User: The target is a heme biosynthesis enzyme from Cytophagia, or possibly one domain of it.

Target sequence: MNEARIDLLKKYIEEDPTDPFNYYGLACEYVQTKPEEALRIFKTLLKDYAEYLPTYYQTGQLLEAYELEDEALEVYAQGMILAKTQGNNKTFQELNSVHQNLLFEME

Starting minibinder: GLSEEEGREKLAKVKSRLKKAMQSIARLIKKALPTKKEQKKAFKELKKIELNAAKNKAKEIALKSGVPEEEVEKIAEEGEEYIEKAKKELN

The two are predicted to dock like this:
Amino acid sequence: MNEARIDLLKKYIEEDPTDPFNYYGLACEYVQTKPEEALRIFKTLLKDYAEYLPTYYQTGQLLEAYELEDEALEVYAQGMILAKTQGNNKTFQELNSVHQNLLFEME
Amino acid sequence: GLSEEEGREKLAKVKSRLKKAMQSIARLIKKALPTKKEQKKAFKELKKIELNAAKNKAKEIALKSGVPEEEVEKIAEEGEEYIEKAKKELN
């Protein structure tokens, strides 16, 4: 955990509470050490900043780590649709890859 | 390798996952896109991607387990049925 970076991101949020980049960065810093807090922030981003494309991959990955497969599949699919709307083919392909791996992953 | 029984169980899971994927995609497209034209275009593309992935996985399972190719073709047929049902949810 990088406490200095976390403190800086919190300061940026105070200075501009409407920029999803800062909330996203904070959630990413929390993924390893406070994963419940990271997930809470990511879910808020999905609700309040649904157009912020980076959230979908990270949220899906964290949901997979918690074995919440149905939720992860839905978040990845949401991101794929959004990526199409934004013309972001690279992110579409990245989301499609993790979506298909999870959807048809067998033993 | 897989036994034929194990292969059939995995194929059933592929079918179940494909059905769920089609329902989810249709619902999400309807919520995300404002026009029927955009919804139809997105669904056409995504259904093809999901169906092809399911067929490829079914072929892999059949090769490893000795389940007959006929069972793989059933995945494709049922997949088309799931697609038609999900398509109706768009209109």

Model: The structures and binding effects that follow are plausible, but all are computed rather than measured.

User: Is the binder's Glu50Pro variant going to bind the target worse?

Model: Yes, it is predicted to be far worse. Glu50 hydrogen-bonds to target His99, whereas the proline candidate has no reliable placement. Proline probably disrupts the binder's second helix.

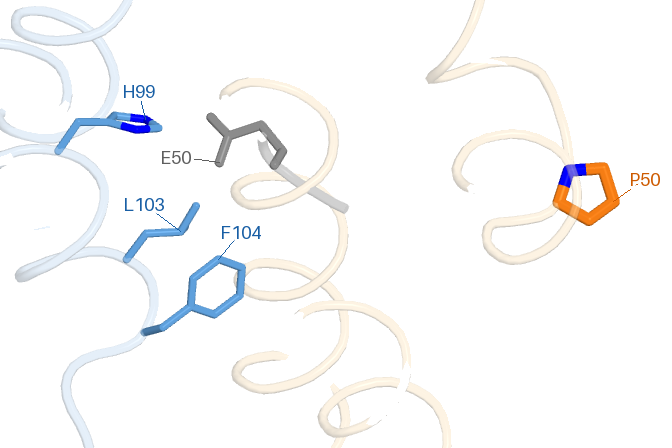
Glu50Pro overlaid on the earlier pose, with the old side chain gray, the new one orange, and target His99, Leu103 and Phe104 blue. Only one of the repeated predictions is pictured each time, with dashes for its possible hydrogen bonds; the text goes by what most predictions agree on, which may be fewer bonds.

User: How does Ser24Ile stack up against the starting design?

Model: Far ahead in predicted binding, so it becomes the incumbent. Ser24, in the first helix, has no steady contact, while isoleucine rests against target Glu74. Its nonpolar bulk may cover that glutamate's carbon stem.

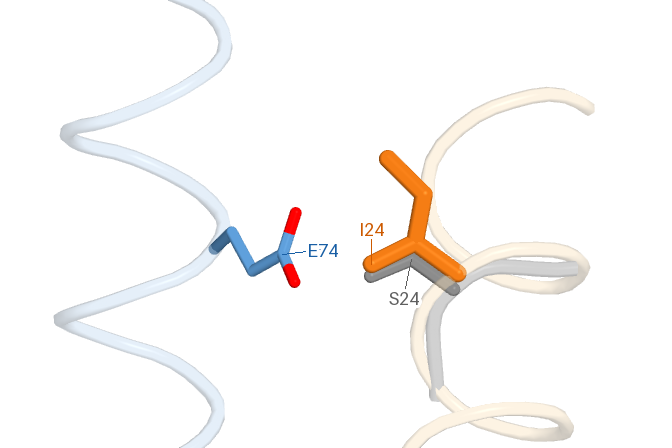
Ser24Ile beside target Glu74.

User: Would Lys57Leu help or hurt the interaction?

Model: Hurt, and badly, in the prediction. Both side chains reach target Phe104 from the second helix, so the contacts don't explain the drop. Lysine's charge may suit the target's acidic tail.

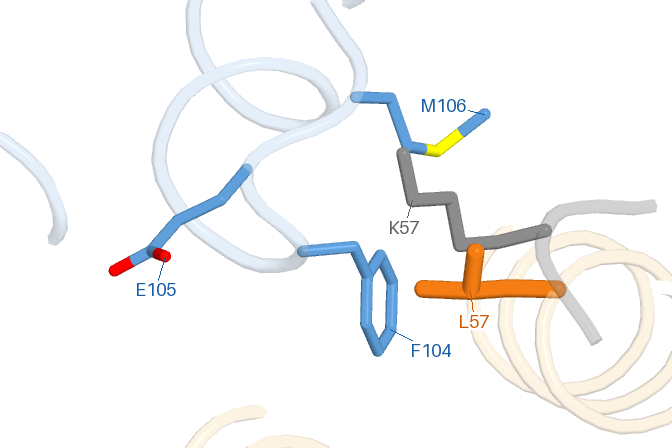
Lys57Leu with target Phe104, Glu105 and Met106.

User: Is Val14Leu going to weaken binding?

Model: No, it is expected to bind about equally. Leucine keeps this first-helix position against target Phe104 and also reaches Met106, without clear benefit. Valine stays.

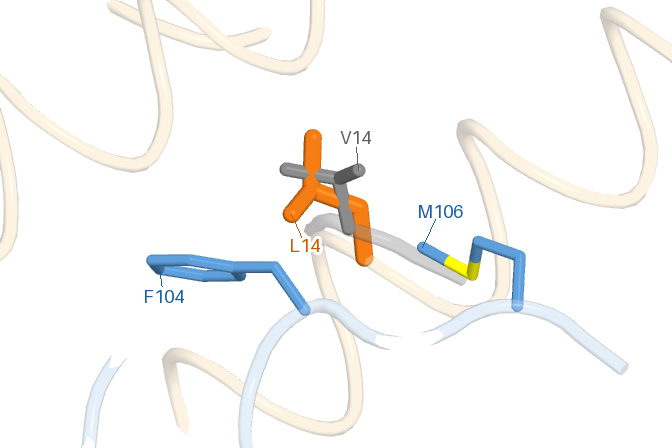
Val14Leu with target Phe104 and Met106.

User: How does Leu46Arg compare with the incumbent?

Model: Far behind in modelled binding. Leu46, in the second helix, lies against target Phe92, and with arginine no dependable complex emerges. A charge probably fits poorly in this hydrophobic patch.

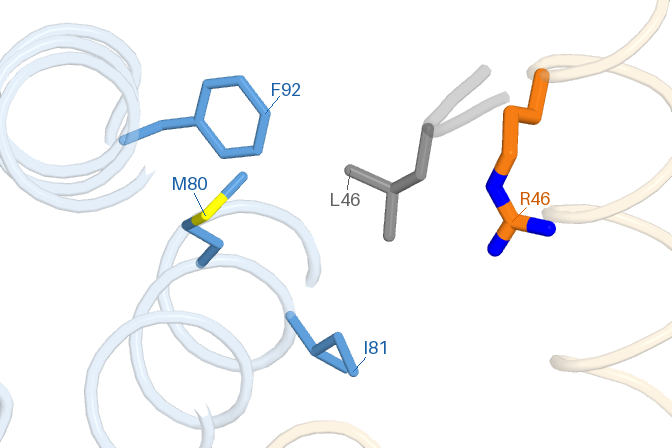
Leu46Arg overlaid on the earlier pose, near target Met80, Ile81 and Phe92.

User: Would Ala42Lys, Ile49Leu and Lys74Glu together help or hurt?

Model: They are predicted to hurt greatly, leaving the binder's placement uncertain. Of the original residues, only Ile49 has a steady contact, with target Phe92, but no single mutation can be blamed.

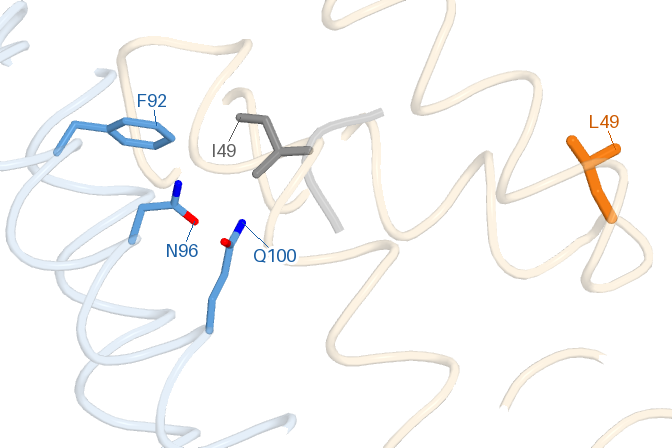
Ile49Leu overlaid on the earlier pose, near target Phe92, Asn96 and Gln100.

User: Is the Lys20Thr candidate going to bind worse?

Model: Yes, worse, by the prediction. Lys20, in the first helix, forms a salt bridge with target Asp70. Short, neutral threonine finds no steady partner, so the lost charge pair is the likely cost.

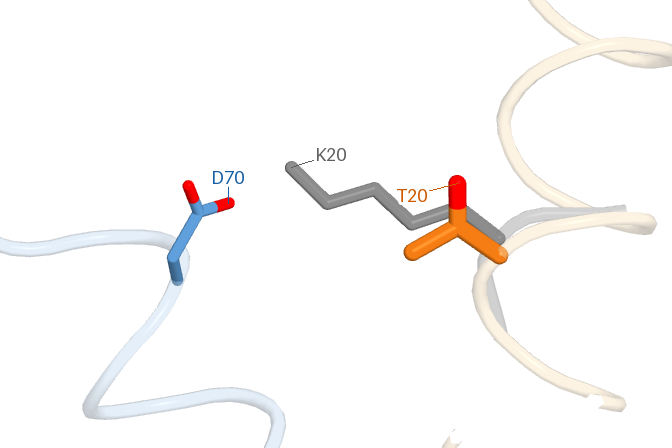
Lys20Thr beside target Asp70.

User: Where does Arg17Tyr stand against the incumbent?

Model: Far behind on computed binding. From the first helix, Arg17 pairs with target Glu69, hydrogen-bonds to the backbone of Leu102 and Leu103, and leans on Leu103 and Met106. Tyrosine yields no trustworthy arrangement, perhaps because a rigid ring cannot reproduce those backbone bonds.

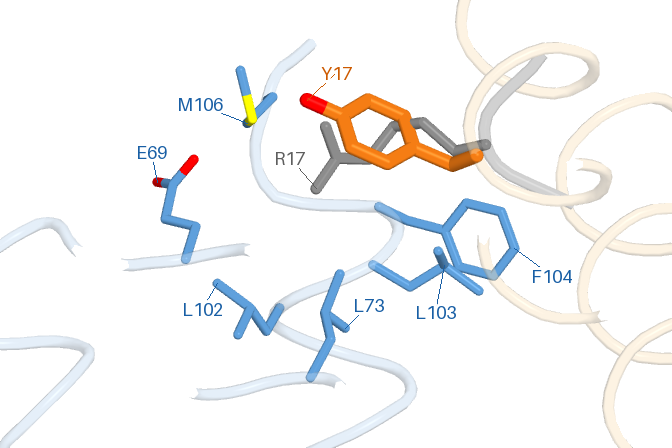
Arg17Tyr with target Glu69, Leu102, Leu103 and Met106.

User: Does Lys10Ile help or hurt?

Model: It hurts predicted binding. Lys10, in the first helix, only grazes target Met106, and isoleucine just brushes Met106 and Glu107. Such faint contacts leave the loss unexplained.

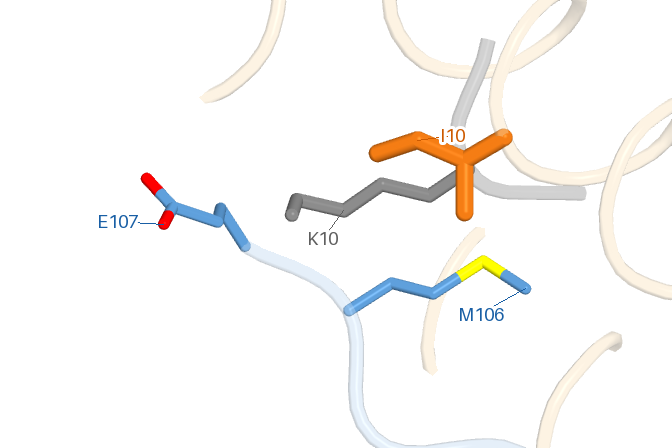
Lys10Ile near target Met106 and Glu107.

User: Will a candidate with Lys13Arg, Leu33Phe and Glu45Arg bind worse?

Model: Yes, much worse as modelled, with no convincing docked position. In the incumbent, Lys13 meets target Met106, loop residue Leu33 skims target Thr85, and Glu45 forms a salt bridge with target Lys84. Arg45 could repel that lysine, though its effect is not isolated.

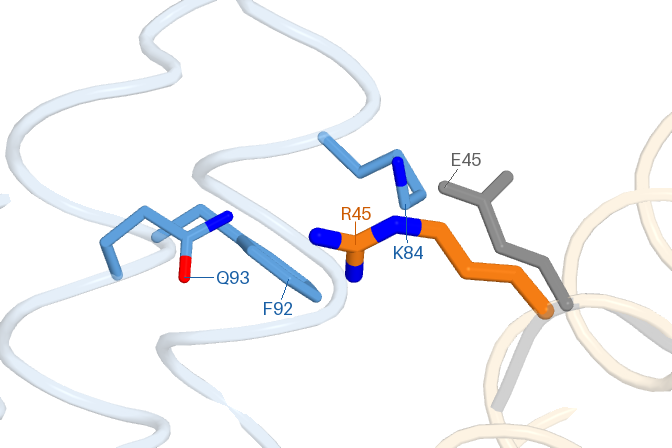
Glu45Arg overlaid on the earlier pose, near target Lys84, Phe92 and Gln93.

User: How does Ala21Arg measure up?

Model: Its expected binding falls far behind. Ala21, in the first helix, tucks against target Leu103, while the arginine candidate cannot be placed reliably. There seems to be little room for a long side chain.

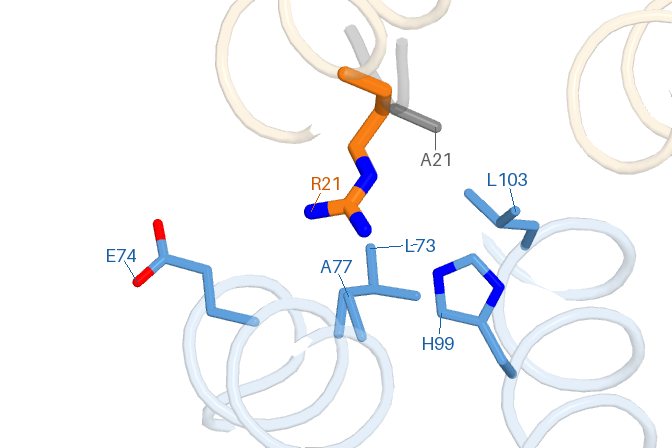
Ala21Arg with target Leu73, Ala77, His99 and Leu103.

User: Would Ala53Leu help or hurt?

Model: Hurt severely, according to the prediction. Ala53, in the second helix, nestles against target Gln100 and Phe104. Leucine leaves the binding geometry unresolved, plausibly by wedging the helices apart.

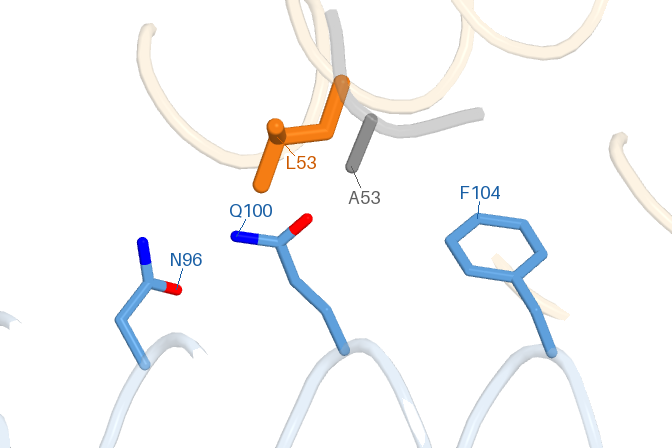
Ala53Leu with target Asn96, Gln100 and Phe104.

User: Is the Glu50Tyr candidate going to bind worse?

Model: No, it is predicted to bind far better and becomes the incumbent, keeping Ile24. Glutamate offers just a hydrogen bond to target His99. Tyrosine hydrogen-bonds to both Asn96 and His99 and fits against Met80, His99, Gln100 and Leu103, apparently filling an underused hollow on the target.

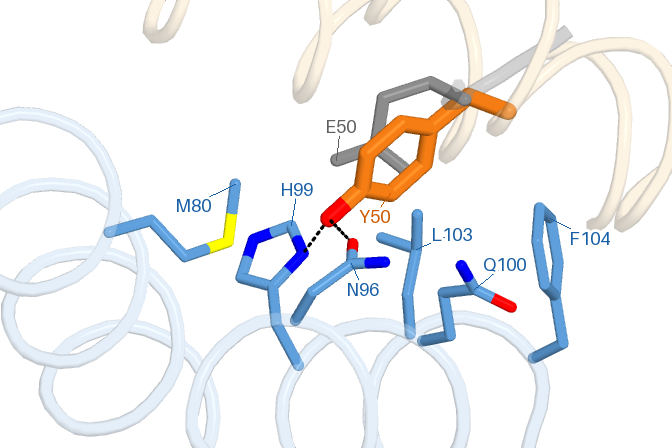
Glu50Tyr among target Met80, Asn96, His99, Gln100 and Leu103.

User: How does Ala21His stack up against this incumbent?

Model: Far behind in predicted binding. Histidine keeps the contact with target Leu103 and adds a hydrogen bond to His99, but binder Tyr50, Leu28 and Ala42 lose touch with target Met80, Ile81 and Lys84, respectively. As with arginine, crowding is the likely problem.

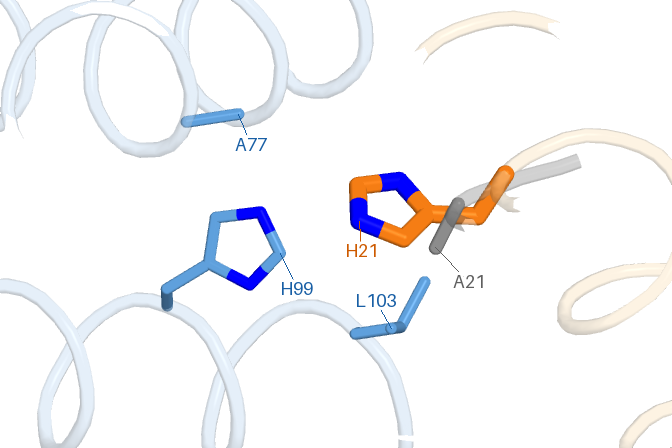
Ala21His with target Ala77, His99 and Leu103.

User: Would Tyr50Gln help or hurt?

Model: It hurts the modelled interaction. Tyrosine's close packing and hydrogen bonds give way to glancing contacts, suggesting that a flexible polar side chain serves this hollow less well.

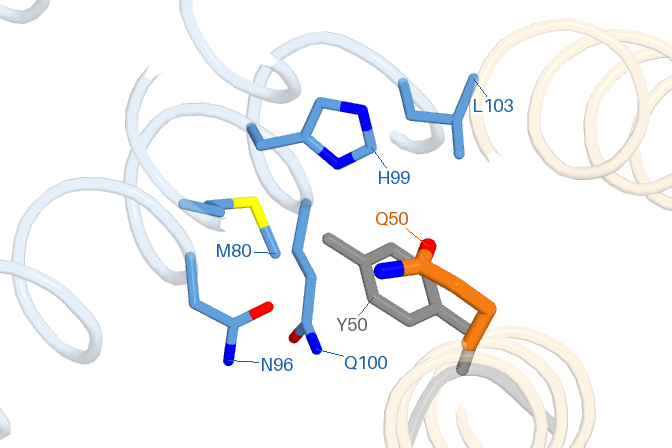
Tyr50Gln among target Met80, Asn96, His99 and Leu103.

User: Is Ile49Val going to weaken binding?

Model: No, computed binding is about the same. In this incumbent, Ile49 only brushes target Asn96 and Gln100, whereas valine settles against Phe92. Other contacts come and go, and isoleucine stays.

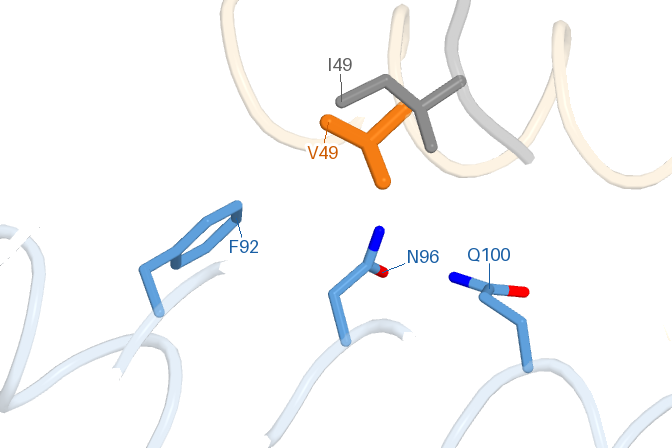
Ile49Val with target Phe92, Asn96 and Gln100.

User: How does the combination of Arg17Gln, Ala42Leu and Lys85Glu compare?

Model: Ahead in predicted binding, so all three join the incumbent. Gln17 keeps arginine's packing and backbone hydrogen bond with target Leu103 but drops the bond to Leu102. Leu42, in the second helix, meets target Lys84 as alanine does, and third-helix position 85 has no steady contact either way. Binder Lys57 gains a salt bridge with target Glu105. The credit cannot be assigned to any one mutation.

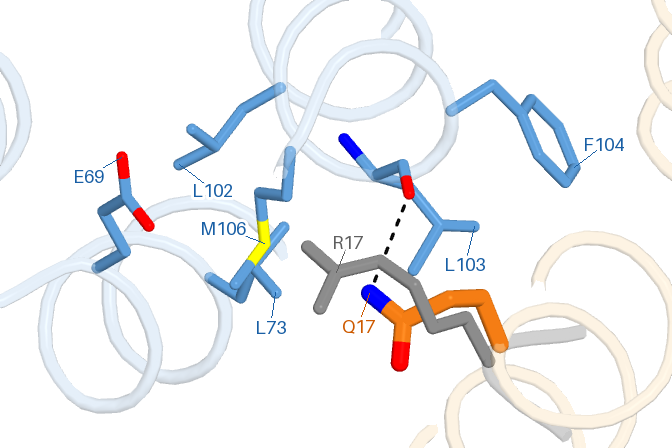
Arg17Gln with target Glu69, Leu102 and Leu103.

User: Would Tyr50Ile help or hurt?

Model: Neither, really, in the prediction, so tyrosine stays. Isoleucine loses the hydrogen bonds and only lightly touches target His99, Leu103 and Phe104, while binder Gln17 gains contact with target Phe104, and Leu42 with target Ile81. Those gains may compensate, or hydrophobic character may matter more here than hydrogen bonding.

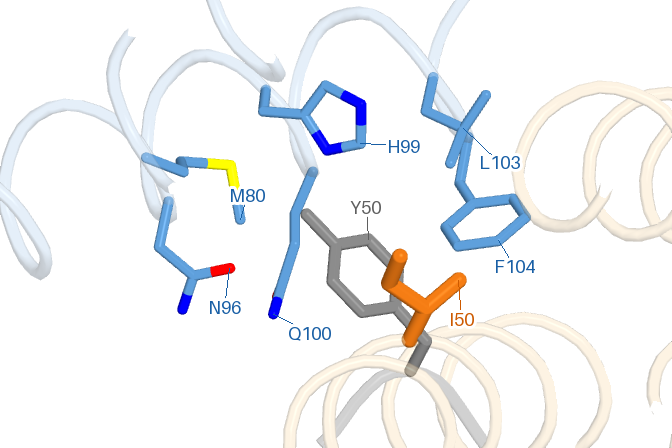
Tyr50Ile among target Met80, His99, Leu103 and Phe104.

User: Which design is best overall?

Model: The one carrying Arg17Gln, Ser24Ile, Ala42Leu, Glu50Tyr and Lys85Glu. It is predicted to bind far better than the start, with a confidently modelled interface.

Final sequence: GLSEEEGREKLAKVKSQLKKAMQIIARLIKKALPTKKEQKKLFKELKKIYLNAAKNKAKEIALKSGVPEEEVEKIAEEGEEYIEEAKKELN

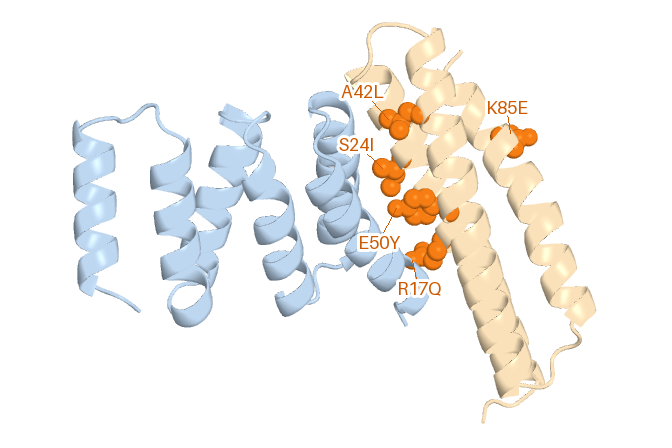
The final complex, with the target pale blue, the binder pale orange and the mutated side chains as orange spheres.

User: What does this target want from a binder?

Model: The predictions favor two helices presenting a largely nonpolar face. Binder Leu46 and Ile49 cover target Phe92, Leu28 and Ile29 cover target Ala77, Gln78 and Ile81, and Val14 and Ala54 meet target Phe104. Binder position 50, facing target His99 and Leu103, does better with tyrosine than with glutamate or glutamine, and isoleucine does about as well as tyrosine. Isoleucine is strongly preferred to serine at binder position 24, although its contact with target Glu74 is not evident in the final complex.

Around that face, the favored design pairs binder Lys20, Glu45 and Lys57 with target Asp70, Lys84 and Glu105, respectively. A flexible donor at binder position 17, glutamine or arginine, reaches the backbone of target Leu103.

On the binder, the predictions argue against bulky replacements for Ala21 or Ala53, arginine at 46, proline at 50, tyrosine at 17, and the uncharged substitutions tried at Lys10, Lys20 and Lys57. Extra contacts alone do not ensure better predicted binding.